The target is bacterial 2,5-diketo-D-gluconic acid reductase B.

Target sequence: MFVTTKVWTDNLGSGQVIPSLRESLQRLGLERIDLTLIHWPSPNDEIPVAQYLGELLEAKRQGLTAAIGVSNFTIAHLREAIDAVGVEEIATNQVEIHPLLQNRKLVAFARQHGIHLTAYMPLAYGKVLAEPEIQRIAASHGVSPAQVALAWSLQQGYTVIPSSTKRESLAANLAAAELRLSTEDMTAIEALDRGERVANPGFAPRWD

Starting minibinder sequence: SEVSEFFELLVKLFKEAIDKGDSRLATQLFFQMAAFIQAVEEDEDDEDDKEELEEMTEEMMKEMRRLFPVFIKFLKSQ

In silico complex, binder last:
């Protein structure tokens, strides 16, 4: 069974990452997790990336997880991660990406270093659906605004975390996987970037 | 089913990306399969579909477990 889990910020302290994974394995009835992600960088960078990501790499060496990765890492955090464990160990960085927050600096850095990105909040709580340019492009292809936004993310090379797998969302996923947005469409969507972040809790890092 | 149809499309595209030597696309599609399974699992709490979704999820997870070594071997060859 392919299983992904996340290490919460309360468990980033010295010697806490591995016990938290063993606790997760016990609750799941598993001997190994397939992918373990750091959920958020340490609030205010209190704990260095090298310390908790190094312990996560040790968990991989001990066979507790087959792969490791990160979530909500900035460019600065990714530089520290690369220095600590090597870029080849970083399976993905899960970050908020959608037409209203395209995260261009982070995306350019990730592409330069070959770091895979996973986009969460792909529709920004539905705010993307209300954009006139998204609606216009959707009409021109005979698809929904959601399908346009998802196709944009997929054509950028991101993995996209689905909002729902109900039948309406599955139809959107099928159409988005097959939809080819033109260069003109992509340029119009790129112009929508206004830095509108919807997942920004108080412990979040200072973004790029 | 629509769930099985979409997952089988992702598997097909993943294998094509490997055959083409496209490591970025293979990585994107591998993690897209994982994200899709997780989303289906979250919907299993719906009583109307629960038993069918659990069975499909188990089948998809078994396929992912078979594909993971293939993916890792491919990445090492690049």

Every structure and outcome here comes from computer prediction, with nothing measured at the bench.

The first variant changes binder glutamine 28 to arginine. In the starting design, which serves as the parent, this helix 2 residue rests against target His116, Gly157 and Tyr158. Its side chain hydrogen bonds to the backbone of Leu154 and Tyr158, and its own backbone bonds to Thr159. The variant ranks far worse and is dropped. No reliable bound arrangement emerges, plausibly because the long, charged arginine cannot reproduce the bonding geometry of glutamine's amide.

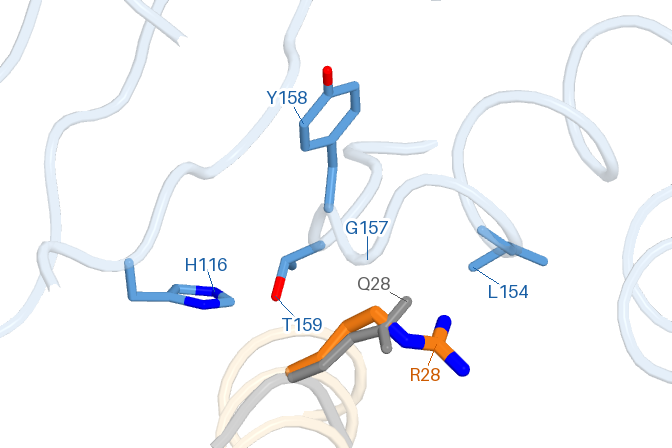
Binder glutamine 28 (gray) to arginine (orange), with target His116, Leu154, Gly157, Tyr158 and Thr159 in blue. Only one of the repeated predictions is pictured each time, with dashes for its possible hydrogen bonds; the description keeps to bonds found in a majority of the models.

Changing binder glutamine 28 to glutamate keeps the shape of the side chain that bonds to target Leu154 and Tyr158. This ranks far worse than the parent, and the binder cannot be placed with confidence. Glutamine can donate hydrogen bonds to backbone carbonyls, whereas charged glutamate can only accept them, so the site probably needs the amide's chemistry as well as its shape.

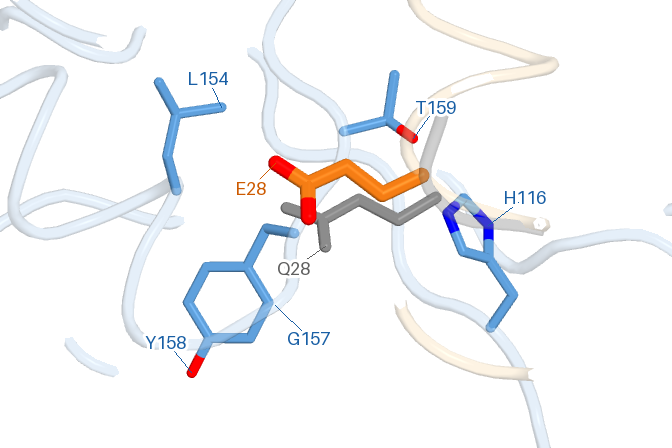
Binder glutamine 28 to glutamate, with target His116, Leu154, Gly157, Tyr158 and Thr159.

On binder helix 3, the edit is arginine 65 to methionine. The arginine forms a salt bridge with target Asp34 and hydrogen bonds to the backbone of Met1, while lying near the like charge of target Arg32. The result ranks far worse, with no dependable model of the complex. Losing the salt bridge and hydrogen bond likely costs more than is gained by easing the repulsion.

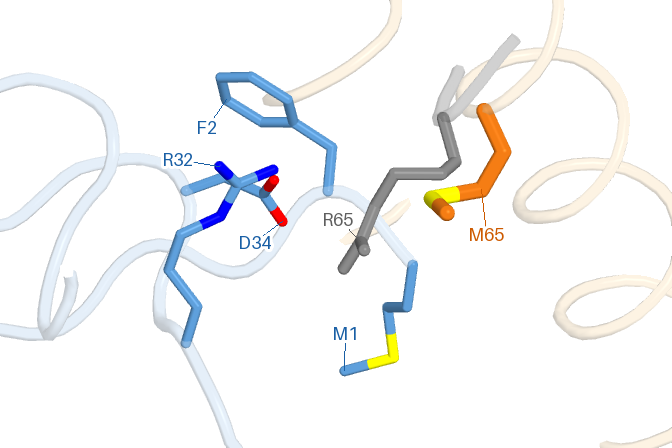
Binder arginine 65 to methionine, with target Met1, Phe2, Arg32 and Asp34.

In binder helix 1, phenylalanine 6 to tryptophan enlarges a ring that lies against target Asn173 and Leu174. The variant ranks worse and is set aside. Tryptophan keeps Leu174 and reaches target Ala171, Ala175 and Glu178, but leaves Asn173. The larger ring may sit less comfortably in this shifted position, a reminder that touching more residues need not mean a better fit.

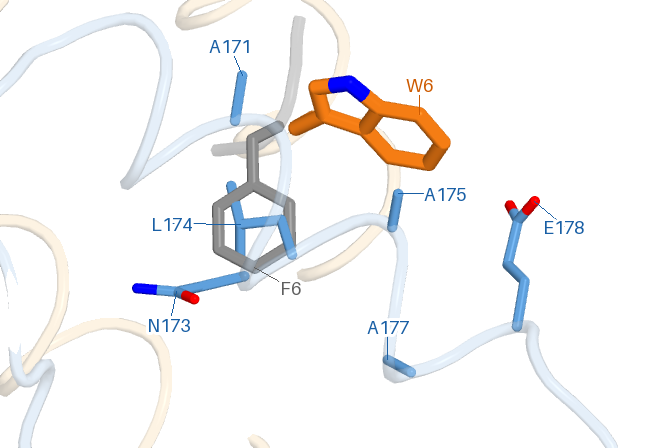
Binder phenylalanine 6 to tryptophan, with target Ala171, Asn173, Leu174, Ala175, Ala177 and Glu178.

Binder glutamine 32 to glutamate alters a helix 2 residue that leans on target Thr159 and hydrogen bonds to the backbone of Val160. Against the parent, it ranks far worse. The binder's placement becomes uncertain, and a likely cause is that a negative group now faces target backbone where a neutral hydrogen bond donor used to sit.

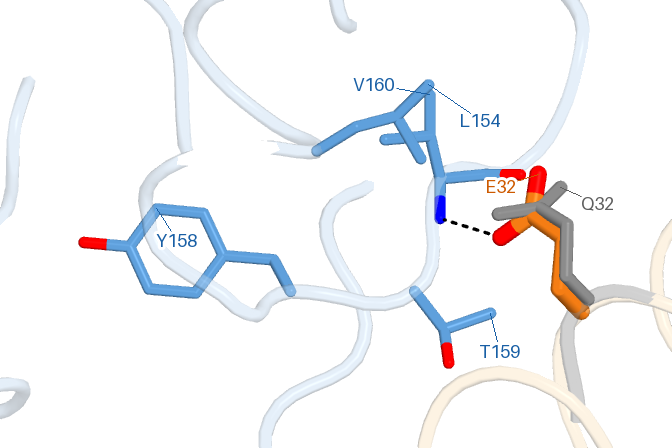
Binder glutamine 32 to glutamate, with target Leu154, Tyr158, Thr159 and Val160.

One turn along the same helix, binder phenylalanine 36 to asparagine replaces a ring that contacts target Leu170. This variant ranks far worse. Asparagine finds no consistent partner, although binder Glu2 now settles against target Leu170 and binder Arg65 against target Met1. These additions apparently cannot make up for removing a large hydrophobic side chain from the leucine.

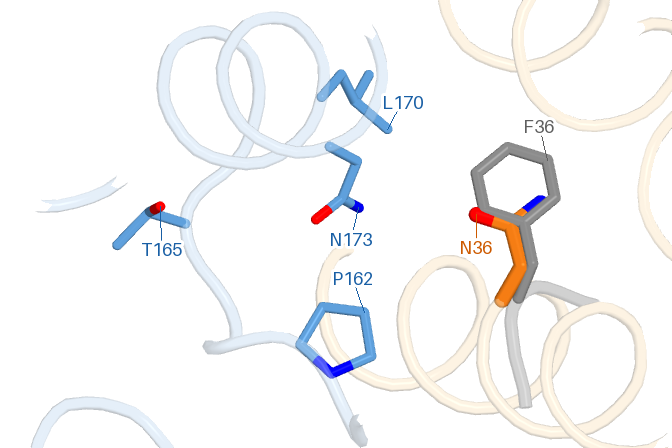
Binder phenylalanine 36 to asparagine, with target Pro162, Thr165, Leu170 and Asn173.

Still built on the starting design, the next variant combines binder glutamate 2 to lysine with arginine 65 to lysine. Glu2 only grazes target Arg167, while Arg65 bonds to the target's Met1 backbone and pairs with Asp34. The combination ranks better and becomes the parent. Lys2 has no lasting contact with the target. Lys65 gives up the backbone bond but lies against Met1 and Asp34, keeps the salt bridge and stays near Arg32. Alongside the methionine result, this suggests that positive charge matters at position 65, though the gain cannot be assigned to either edit alone.

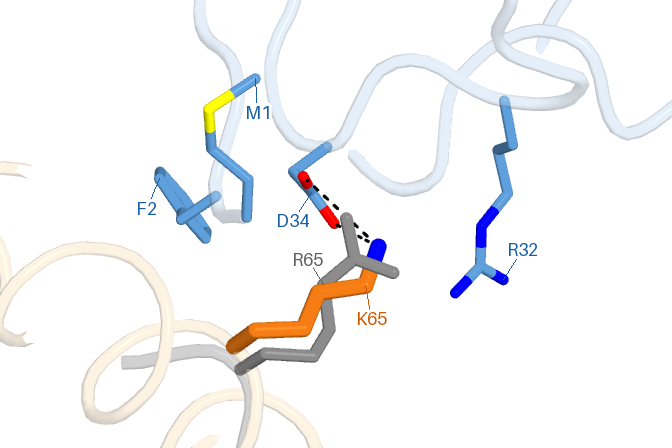
Binder arginine 65 to lysine, with target Met1, Phe2, Arg32 and Asp34.

Binder glutamine 28 to arginine is now made in this parent, where the glutamine still touches target His116 and bonds to the backbone of Leu154 and Tyr158. It ranks far worse, and again no trustworthy complex is predicted. The new lysines evidently do not relax the requirements at position 28.

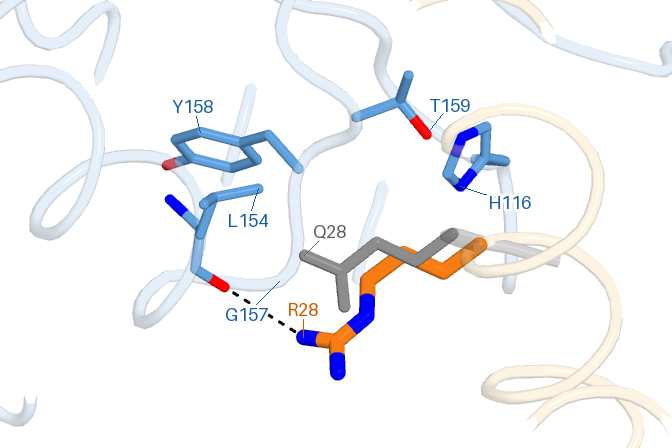
Binder glutamine 28 to arginine, with target His116, Leu154, Gly157, Tyr158 and Thr159.

Another variant pairs binder valine 3 to alanine with glutamine 28 to arginine. Val3, in helix 1, lightly brushes target Leu170, and Gln28 holds its usual backbone bonds. Together the edits rank far worse, leaving the binder's position unresolved. Arginine 28 causes such a drop by itself, so little can be learned here about alanine at position 3.

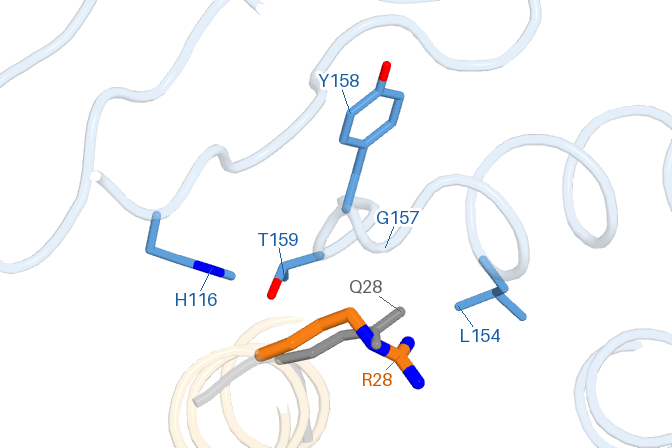
Binder glutamine 28 to arginine, shown near target His116, Leu154, Gly157, Tyr158 and Thr159.

Binder glutamine 32 to aspartate puts a shorter, acidic side chain in place of the one that meets target Thr159 and the Val160 backbone. The design ranks far worse than the parent and has no convincing bound model. Since the longer glutamate also fares badly, the negative charge or missing donor is a likelier explanation than length alone.

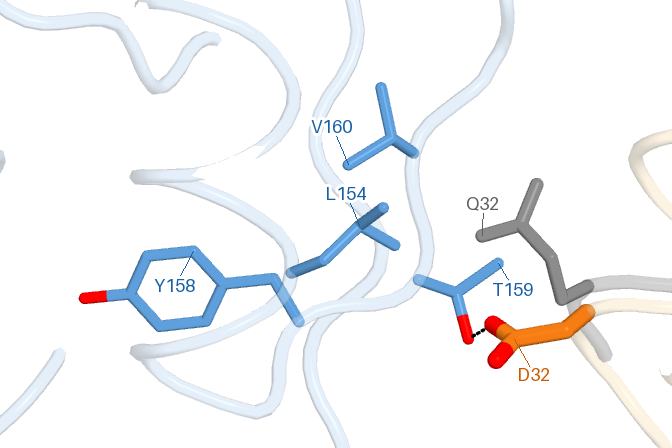
Binder glutamine 32 to aspartate, with target Leu154, Tyr158, Thr159 and Val160.

Next comes binder alanine 34 to leucine, in helix 2. The alanine touches target Phe2 in the starting design but has no consistent contact in the current parent. This variant ranks better, and the edit is carried forward. Leucine reaches the Phe2 ring, probably filling space that a methyl group leaves open. Binder Phe31 also gains contact with target Thr92, and binder Lys65 is no longer close to target Arg32, so a small resettling of the interface may contribute.

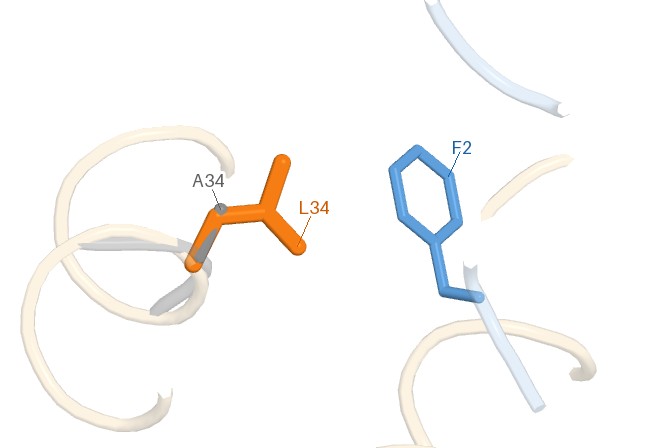
Binder alanine 34 to leucine, with target Phe2.

Binder methionine 64 to leucine changes a helix 3 residue that also lies against target Phe2. The resulting design ranks better and takes over as the parent. Leucine keeps the Phe2 contact, while elsewhere binder Ala39 and Asp43 lose hydrogen bonds to target Thr165, and Ala39 stops resting on it. The contacts do not explain the gain, though the branched, less flexible leucine may fit the ring more snugly.

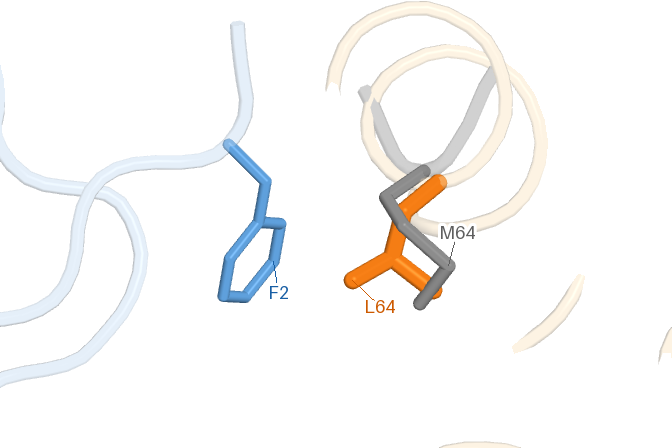
Binder methionine 64 to leucine, with target Phe2.

Also in helix 3, binder glutamate 58 to tryptophan replaces an acid that sits against target Met1. The variant ranks about the same, so the parent keeps its glutamate. Tryptophan touches the same methionine and adds no partner, suggesting that this contact depends little on charge or bulk.

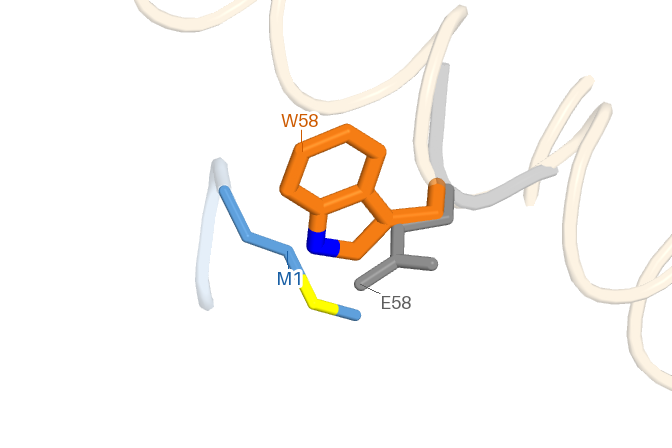
Binder glutamate 58 to tryptophan, with target Met1.

Binder glutamine 28 to histidine and alanine 35 to leucine are made together. Gln28 bonds to the target backbone at Leu154 and Tyr158, while Ala35, also in helix 2, skims target Thr159, Val160, Ile161 and Pro162. The pair ranks far worse, and the prediction settles on no clear arrangement. Histidine may miss the amide's bonds, or leucine may crowd the target loop, but this variant cannot separate those possibilities.

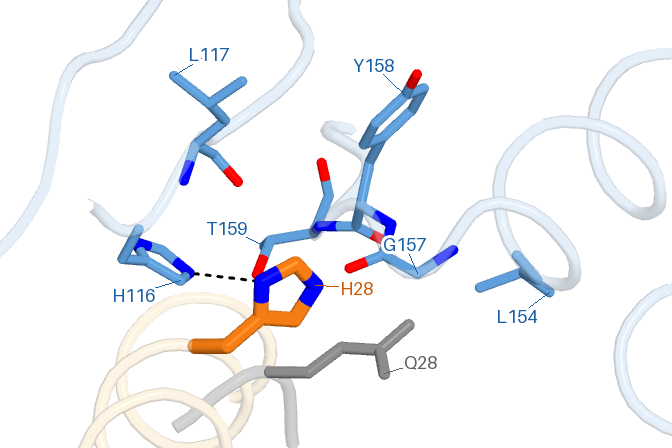
Binder glutamine 28 to histidine, with target His116, Leu117, Leu154, Gly157, Tyr158 and Thr159.

Combining binder glutamine 28 to arginine with glutamine 32 to aspartate replaces the amides that bond to the target backbone at Leu154, Tyr158 and Val160. This ranks far worse than the parent, though here the contacts can be read. Arg28 retains target His116, Gly157 and the bonds to Leu154 and Thr159, but loses Tyr158. Asp32 bonds to Thr159 instead of the Val160 backbone, and binder Phe31 picks up target Leu35. The pattern supports the idea that the glutamines' particular backbone bonds are hard to replace.

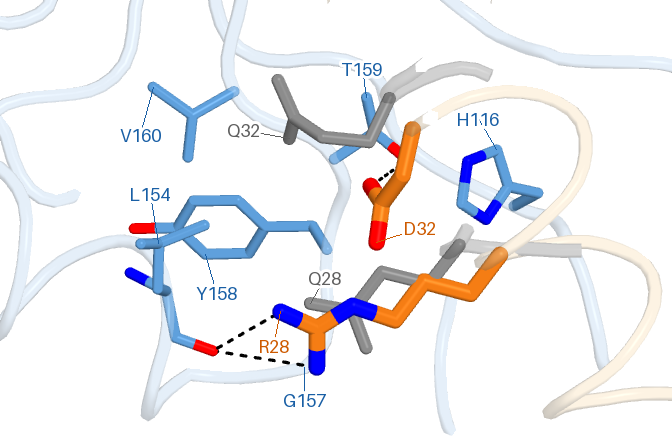
Binder glutamine 28 to arginine and glutamine 32 to aspartate, with target His116, Leu154 and Gly157 through Val160.

Binder alanine 39 to methionine lengthens a helix 2 side chain that rests on target Pro162. The variant ranks worse and is not kept. Methionine holds on to Pro162 and extends to target Leu170, so lost contact does not account for the decline. The longer chain may crowd a spot that suits a small residue.

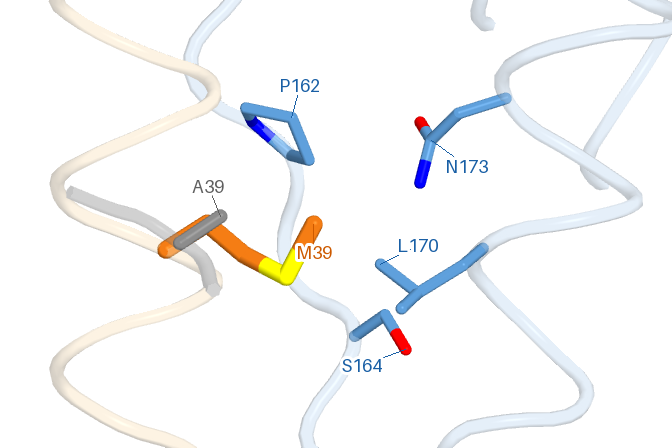
Binder alanine 39 to methionine, with target Pro162, Ser164, Leu170 and Asn173.

In binder helix 3, isoleucine 72 to leucine alters a residue with no regular partner on the target. The ranking is essentially unchanged, and the parent stays. Leucine likewise makes no persistent contact, which probably explains why this conservative swap matters so little.

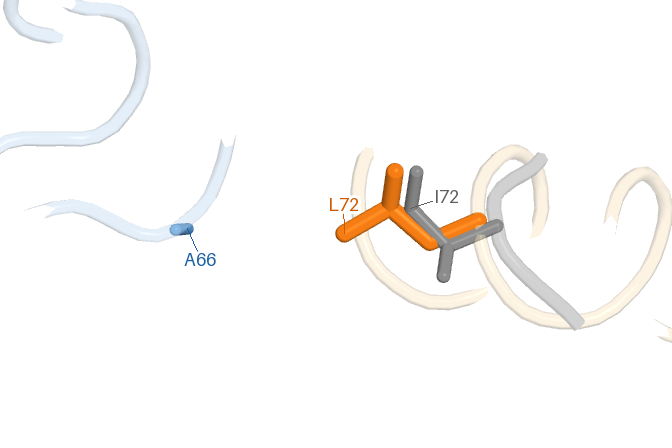
Binder isoleucine 72 to leucine, with target Ala66.

The best design overall carries glutamate 2 to lysine, alanine 34 to leucine, methionine 64 to leucine and arginine 65 to lysine. It ranks far better than the starting design, and its interface is predicted with confidence.

Final minibinder sequence: SKVSEFFELLVKLFKEAIDKGDSRLATQLFFQMLAFIQAVEEDEDDEDDKEELEEMTEEMMKELKRLFPVFIKFLKSQ

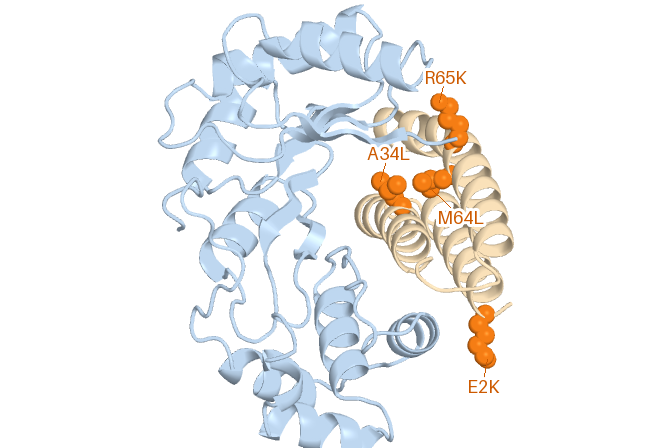
The whole final complex, with the target in pale blue, the binder in pale orange and the side chains that differ from the start as orange spheres.

Against this target, the predictions favor neutral amides at binder positions 28 and 32, where glutamines bond to the target backbone at Leu154, Tyr158 and Val160. Beside them, binder Thr27 and Phe31 lie against target His116. They also favor a hydrophobic cluster around target Phe2, with leucines at binder positions 34 and 64 joining Phe30, Met61 and Phe68, and a positive side chain at position 65 to pair with target Asp34. Around target Leu170 and Leu174, the preferred binder residues among those tried are phenylalanines at 36 and 6, with a small alanine at 39 against target Pro162.

The predictions argue against charged replacements for either glutamine, methionine in place of the charge at 65, a small polar residue at 36, and extra bulk at 6 or 39. Histidine at 28 with leucine at 35 is disfavored as a pair, while the edits tried at binder positions 58 and 72 are tolerated but bring no predicted benefit.